The target is a bacterial deoxyuridine 5'-triphosphate nucleotidohydrolase (dUTPase), the enzyme that hydrolyses dUTP to dUMP. Its site is an arginine-rich surface made mostly of loops, with a short helical stretch and a few strand residues.

Target sequence: MPHYASAGAAGADLRARLEGPVVLQPGERVMIGTGVRLEIPLGYEGQVRPRSGLAVRQGITVLNSPGTIDSDYRGEVRVPLINLGSEPVTIEPRMRIAQLVITPVPTIVFVPETEISRTDRGDGGFGSTGLR

The starting binder is an antibody Fv: VH: QVQLQESGPGLVKPSQTLSLTCSFSGFSLSDGSYELGWIRQPSGKGLEWLAYISGLDVAVYNPSLKSRLTISKDTSKNQVSLKITSVTAADTAVYFCARAFDDYFEYWGQGTLVTVSS VL: DIQMTQSTSSLSASVGDRVTITCRASQRIGENLAWYQQKPGKAVKLLIYYADMLHSGVPSRFSGSGSGTDYTLTISSLQQEDFATYFCQQAKSLPVTFGQGTKLEIK

Folding the sequences together gives this model.
Amino acid sequence: MPHYASAGAAGADLRARLEGPVVLQPGERVMIGTGVRLEIPLGYEGQVRPRSGLAVRQGITVLNSPGTIDSDYRGEVRVPLINLGSEPVTIEPRMRIAQLVITPVPTIVFVPETEISRTDRGDGGFGSTGLR
Amino acid sequence: QVQLQESGPGLVKPSQTLSLTCSFSGFSLSDGSYELGWIRQPSGKGLEWLAYISGLDVAVYNPSLKSRLTISKDTSKNQVSLKITSVTAADTAVYFCARAFDDYFEYWGQGTLVTVSS
Amino acid sequence: DIQMTQSTSSLSASVGDRVTITCRASQRIGENLAWYQQKPGKAVKLLIYYADMLHSGVPSRFSGSGSGTDYTLTISSLQQEDFATYFCQQAKSLPVTFGQGTKLEIK
């Protein structure tokens, strides 16, 4: 059963919610649930990042790293794992499969660039720039 | 049934290289699910992790000892070896090999005593 | 490095007693803790991993609890074969580190 956890600024382990071991063959991918649901504060996002040890020692990473979890998402956090190594790897129940980091999301405004004079390769001409 | 057995020289002189071998059966390191590692225990003292090696030949070392350690595996012989260079009396200990998963050591050998003495 | 402290180096109890052994981490380690049993001249045995998960074949009288920095191993009804030294180990970060051990002596 998935459970809710408070969103925070600190990283946390995400663990495999499995009824039994799952073998991941080289090149194979699998979506694994974590049993965790989040209430992320407005202005923040969750990021699902690979575990460095799992990646380096077993060749397992998160397929869409970093995975982004918007502040309004309430579903179970799921982790798409891929085996980029040369050997099969077994994912065990409760094994640490990813890391969750909560980070601020700044609001930005994209400003269309106005047309500017095309001038220099070096010191050849004059130009002016407007940025919007 | 998982089995691990350490073998080593028993006695090593200071400044020499200590070589240890772990022979294992009942599992395969080549399937990538496990690491095999070395832990030591000086007499009457606590346990110290030294190194482990994965099925992908990725070796990881305790930083305090990294300059003196080399771990390697021979998958065809089901063996993992550890070398410790420039030994001193401080390296006198019982040396265990153990199978690791998720940084826990699930199965251990009985250990082999190595004494460093002149 | 994360230091693991077992403040009690030795403790005595009788068969049938409930025994607790404590372990403290120098920083938060969450569920990343294991307990091991060591008897002289024998292979070390993993008892508990993930702080509270019994390893295969370990009697149910053993249990683990705790989170954060403070952890306990409990033996609910001590048996003659439980005479041993018990070590905790953190698995949060490398290098993995062990407590100094608590020797359990049976009266």

The structures and binding effects described here all come from computation, with nothing measured at the bench. Binder residues carry HC (heavy chain) or LC (light chain), and residues without a prefix are the target's. Numbering is sequential along each chain, with no antibody scheme applied.

Each mutant is made from, and compared with, the best design so far, called the reference.

## HC E106Q

This change probably leaves the binder holding the target more tightly, as modelled. HC Glu106 sits in CDR-H3 and makes no steady contact with the target, and neither does the glutamine, so the contacts don't explain the gain. The mutant becomes the reference.

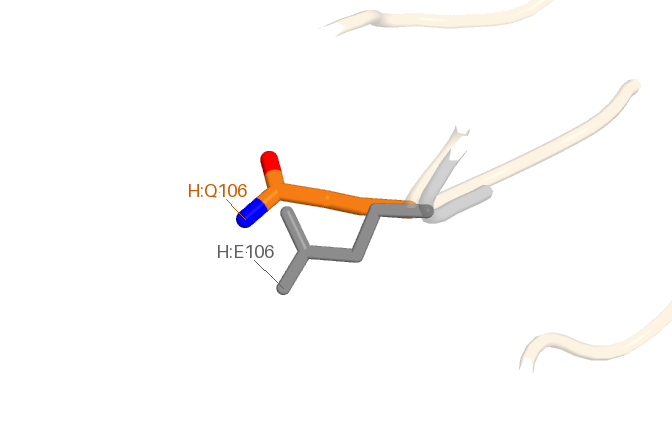
HC E106Q, with the old side chain gray and the new one orange; target residues are blue in close-ups, but none is near enough to be drawn here. The close-ups each come from a single predicted structure, whose polar contacts are dashed; some don't hold up in repeat predictions, and the text doesn't count them.

## LC N32D

With LC N32D in place, the binder is predicted to outbind the reference. In CDR-L1, LC Asn32 hydrogen-bonds to Arg15 and Arg96 and rests against Arg96. Aspartate has nearly the same shape, keeps that packing and forms salt bridges with both arginines. These presumably outweigh the repulsion from nearby Asp13. The change is carried forward.

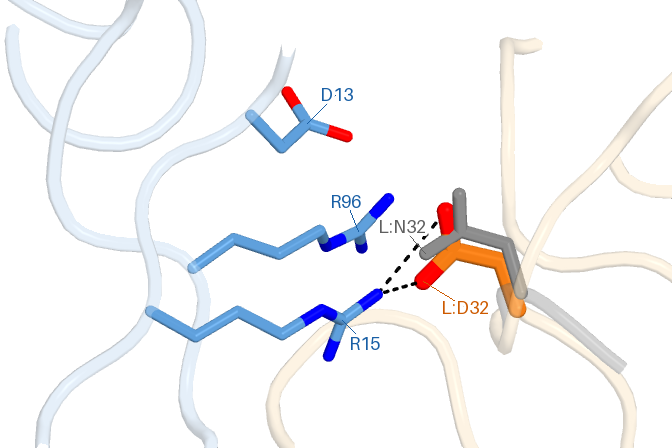
LC N32D with target Asp13, Arg15 and Arg96.

## LC D52E

Predicted binding after LC D52E is about the same. Either acid at this CDR-L2 position forms a salt bridge with Arg94, so the pairing seems to tolerate an extra methylene. A backbone hydrogen bond from LC Tyr50 to Arg94 disappears at no evident net cost. The reference keeps aspartate.

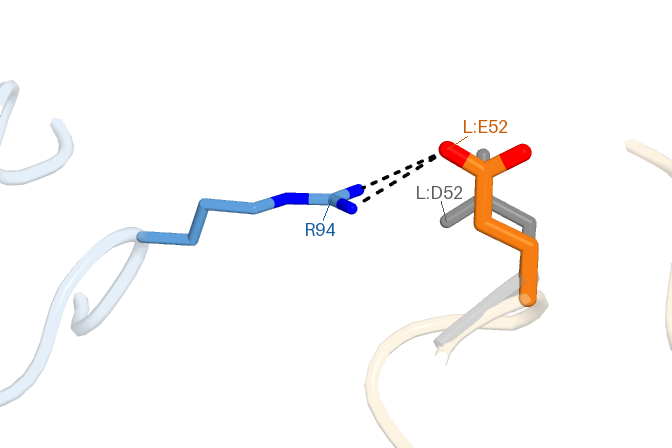
LC D52E with target Arg94.

## HC V58D

The HC V58D mutant's computed binding falls short of the reference. HC Val58, in CDR-H2, lies against Val56 and Arg57, whereas aspartate only grazes them, and HC Ser54 also loses its packing on Arg57. An arginine has a hydrocarbon stem as well as a charged tip, and this spot appears to need nonpolar contact. Valine stays.

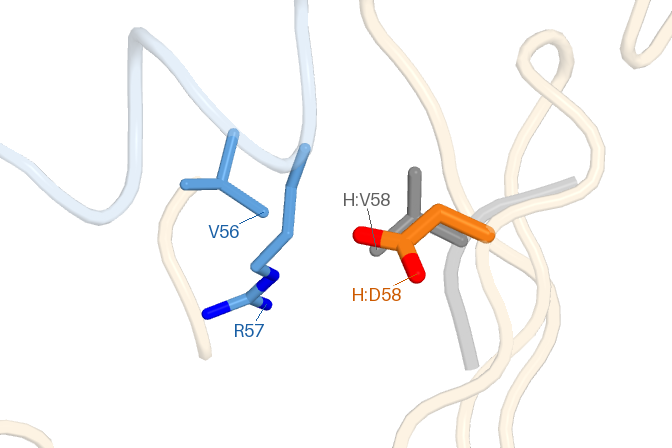
HC V58D with target Val56 and Arg57.

## HC S54D

Against the target, HC S54D makes for a far worse binder in the prediction. HC Ser54, in CDR-H2, sits against Arg57 and hydrogen-bonds to its backbone. The mutant has no reliable bound structure, so its contacts can't be read. Plausibly the larger, charged aspartate cannot replace a hydroxyl that donates a hydrogen bond at close quarters. The change is dropped.

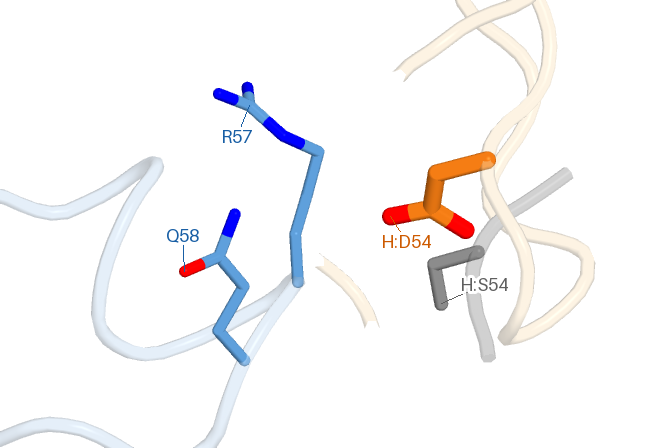
HC S54D with target Arg57 and Gln58.

## HC S54E

HC S54E is expected to leave the binder holding the target far less tightly. Again the serine that bonds to the Arg57 backbone is removed, and again the complex can't be modelled with confidence. Extra reach doesn't rescue the acid, which suggests a need for something small and neutral. Serine stays.

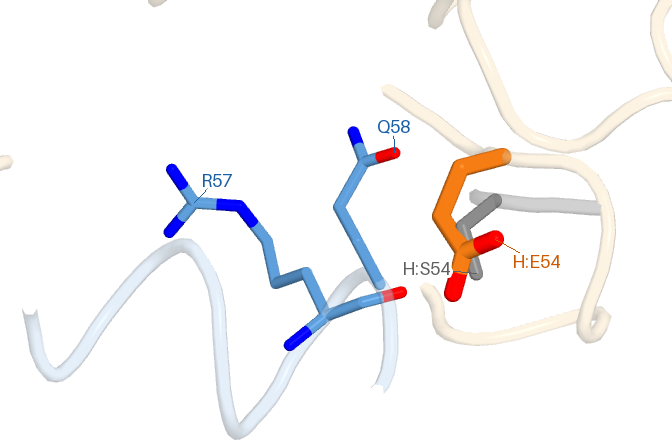
HC S54E with target Arg57 and Gln58.

## HC G32Y

With HC G32Y in place, predicted binding falls far below the reference. HC Gly32, in CDR-H1, makes a backbone-to-backbone hydrogen bond with Pro88. No dependable pose emerges for the tyrosine mutant. Two main chains this close may leave no room for a ring, or the loop may rely on glycine's flexibility. Glycine is retained.

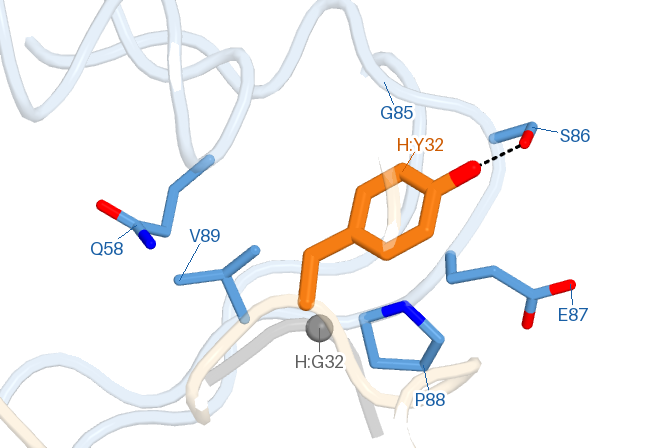
HC G32Y with target Gln58 and the stretch from Gly85 to Val89.

## LC K92E

Modelled binding after LC K92E is weaker. LC Lys92, in CDR-L3, forms a salt bridge with Asp13, and glutamate turns that pair into neighbouring negative charges. It gains a backbone hydrogen bond to Arg96, but LC Glu31 loses its packing and salt bridge with Arg15. Repulsion is a likely cause, and the reference keeps lysine.

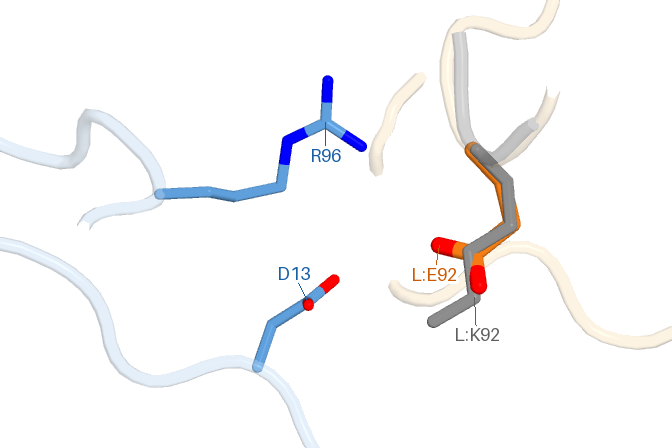
LC K92E with target Asp13 and Arg96.

## HC D102K

The HC D102K mutant's predicted binding trails the reference by a wide margin. HC Asp102, in CDR-H3, forms salt bridges with Arg51 and Arg96, and its backbone hydrogen-bonds to Arg96. The lysine mutant can't be placed with any certainty. Reversing the charge would remove those bridges and set a positive group beside both arginines, which probably explains the loss. Aspartate stays.

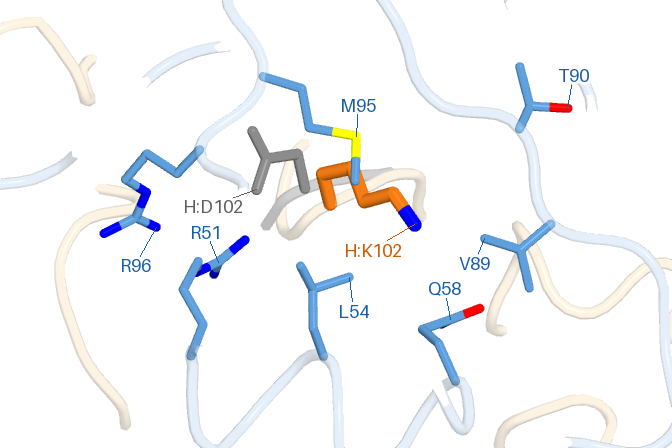
HC D102K with target residues including Arg51, Gln58, Met95 and Arg96.

## LC D32Y

LC D32Y is predicted to make for a far worse binder against the target. It removes the aspartate introduced earlier, which bridges Arg15 and Arg96, and no trustworthy bound arrangement results. Neutral asparagine does support a pose here, so tyrosine's bulk probably matters along with the lost charge. The reference is unchanged.

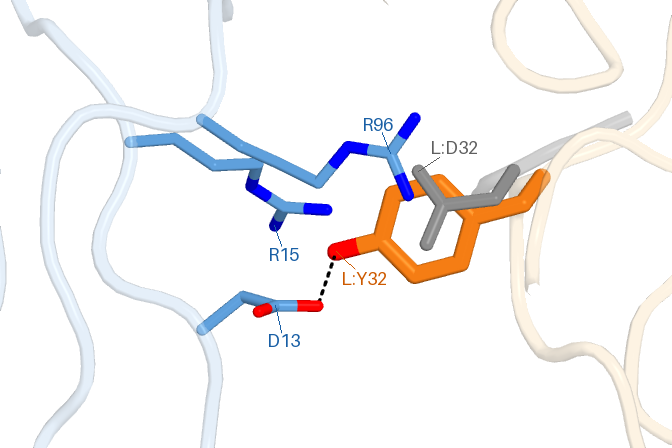
LC D32Y with target Asp13, Arg15 and Arg96.

## HC E35D

By the computation, HC E35D leaves the binder holding the target far more tightly. HC Glu35, in CDR-H1, packs against Arg57, forms a salt bridge with it and hydrogen-bonds to Gln58. Aspartate does all the same things, so the contacts alone don't account for the gain. Perhaps the shorter side chain makes them with less strain. This mutant becomes the reference.

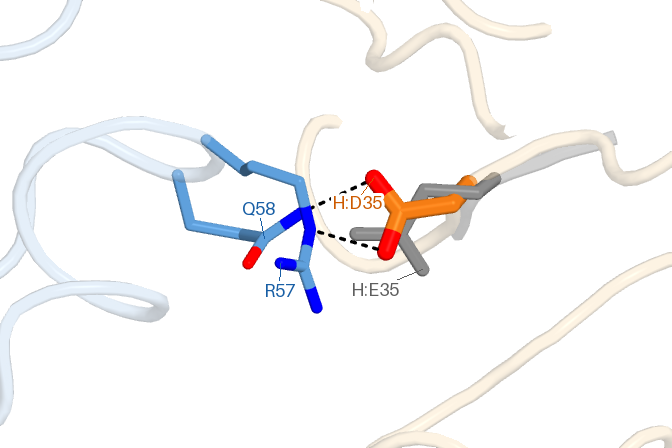
HC E35D with target Arg57 and Gln58.

## LC Y50V

With LC Y50V in place, the binder appears to roughly match the reference in predicted binding. LC Tyr50, in CDR-L2, leans on Arg94 and makes a backbone hydrogen bond to it. Valine only brushes Arg15 and Arg94, and LC Glu31 stops packing against Arg15. Those contacts seem dispensable, but with no gain the reference keeps tyrosine.

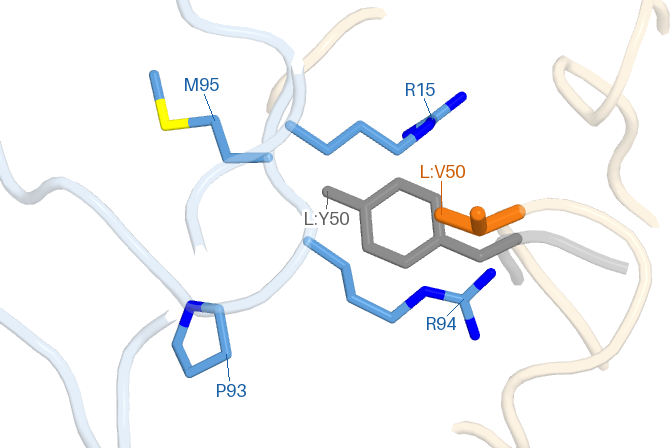
LC Y50V with target Arg15, Pro93, Arg94 and Met95.

## HC S33D

Computed binding after HC S33D is weaker. HC Ser33, in CDR-H1, hydrogen-bonds to the Thr90 backbone. Aspartate keeps that bond and adds packing and further hydrogen bonding with Thr90, but HC Asp102 loses its hydrogen bond to the Arg96 backbone. The local gain may be outweighed by that disturbance, or by the cost of partly burying a charge. Serine stays.

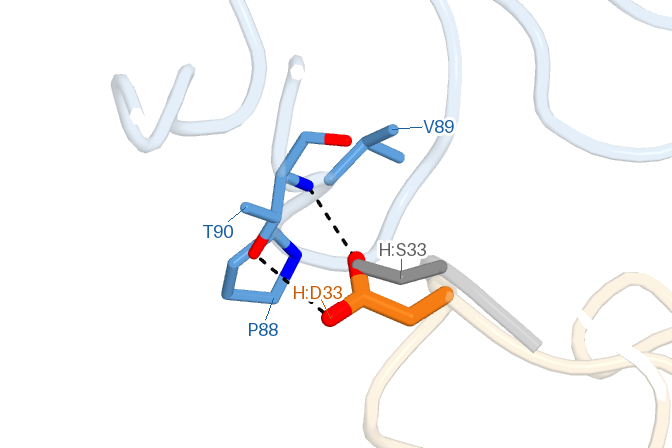
HC S33D with target Pro88, Val89 and Thr90.

## LC K92D

The LC K92D mutant underperforms the reference in modelled binding. In the current reference, LC Lys92 makes only glancing contact with Asp13 and Arg96. Aspartate puts a negative charge near Asp13, and LC Glu31 loses its packing on Arg15 and its salt bridges with Arg15 and Arg94. New backbone hydrogen bonds, from LC Asp92 to Arg96 and LC Gly30 to Arg15, apparently don't compensate. Both acids tried here unsettle LC Glu31, so adding an acid may hurt more than losing the lysine. The change is dropped.

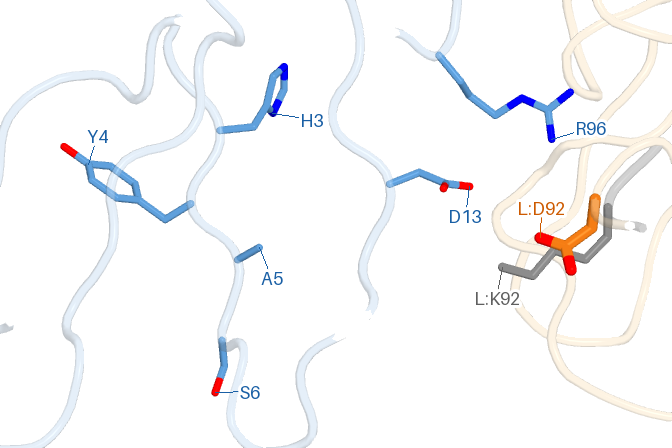
LC K92D with target His3 to Ser6, Asp13 and Arg96.

## HC S30K

Against the target, HC S30K makes for an essentially unchanged binder in the prediction. HC Ser30, in CDR-H1, hardly reaches Glu87 and Pro88, and the same goes for lysine. No salt bridge forms with Glu87, perhaps because a flexible side chain at the rim can stay in solvent. The reference stands.

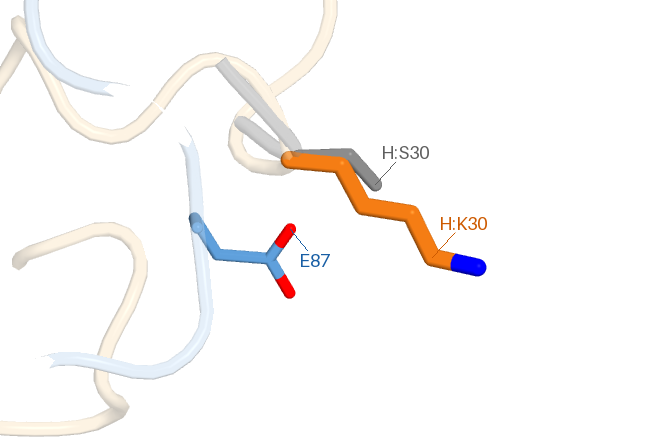
HC S30K with target Glu87.

## The final design and what the target wants

The best design combines HC E35D + HC E106Q + LC N32D and is predicted to bind far better than the start, with a confidently modelled interface.

Final sequence: VH: QVQLQESGPGLVKPSQTLSLTCSFSGFSLSDGSYDLGWIRQPSGKGLEWLAYISGLDVAVYNPSLKSRLTISKDTSKNQVSLKITSVTAADTAVYFCARAFDDYFQYWGQGTLVTVSS VL: DIQMTQSTSSLSASVGDRVTITCRASQRIGEDLAWYQQKPGKAVKLLIYYADMLHSGVPSRFSGSGSGTDYTLTISSLQQEDFATYFCQQAKSLPVTFGQGTKLEIK

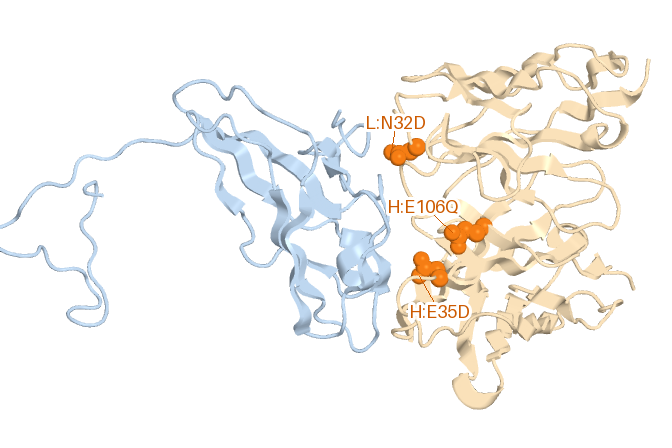
The whole final complex, with the target pale blue, the binder pale orange and the side chains that differ from the start as orange spheres.

The predictions favor acids placed where they pair directly with the target's arginines. HC Asp102 meets Arg51 and Arg96, LC Asp32 meets Arg15 and Arg96, and HC Asp35 meets Arg57, where aspartate does far better than glutamate. HC Asp103 and LC Glu31 add to this network, though neither is varied. Either acid serves at LC position 52, opposite Arg94. Away from direct contact, glutamine is favored over glutamate at HC position 106.

Where the binder meets the target's backbone, the predictions favor small neutral residues: HC Gly32 at Pro88, HC Ser33 at Thr90 and HC Ser54 at Arg57. They also favor nonpolar packing from HC Val58 against Val56 and Arg57. LC position 50 and HC position 30 each tolerate the one substitution tried.

The changes to avoid, by these predictions, are a bulky ring at position 32 of either chain, a positive charge at HC position 102, and acids added simply because the site is basic. They fare worse at HC positions 33, 54 and 58, and at LC position 92, beside the target's own Asp13.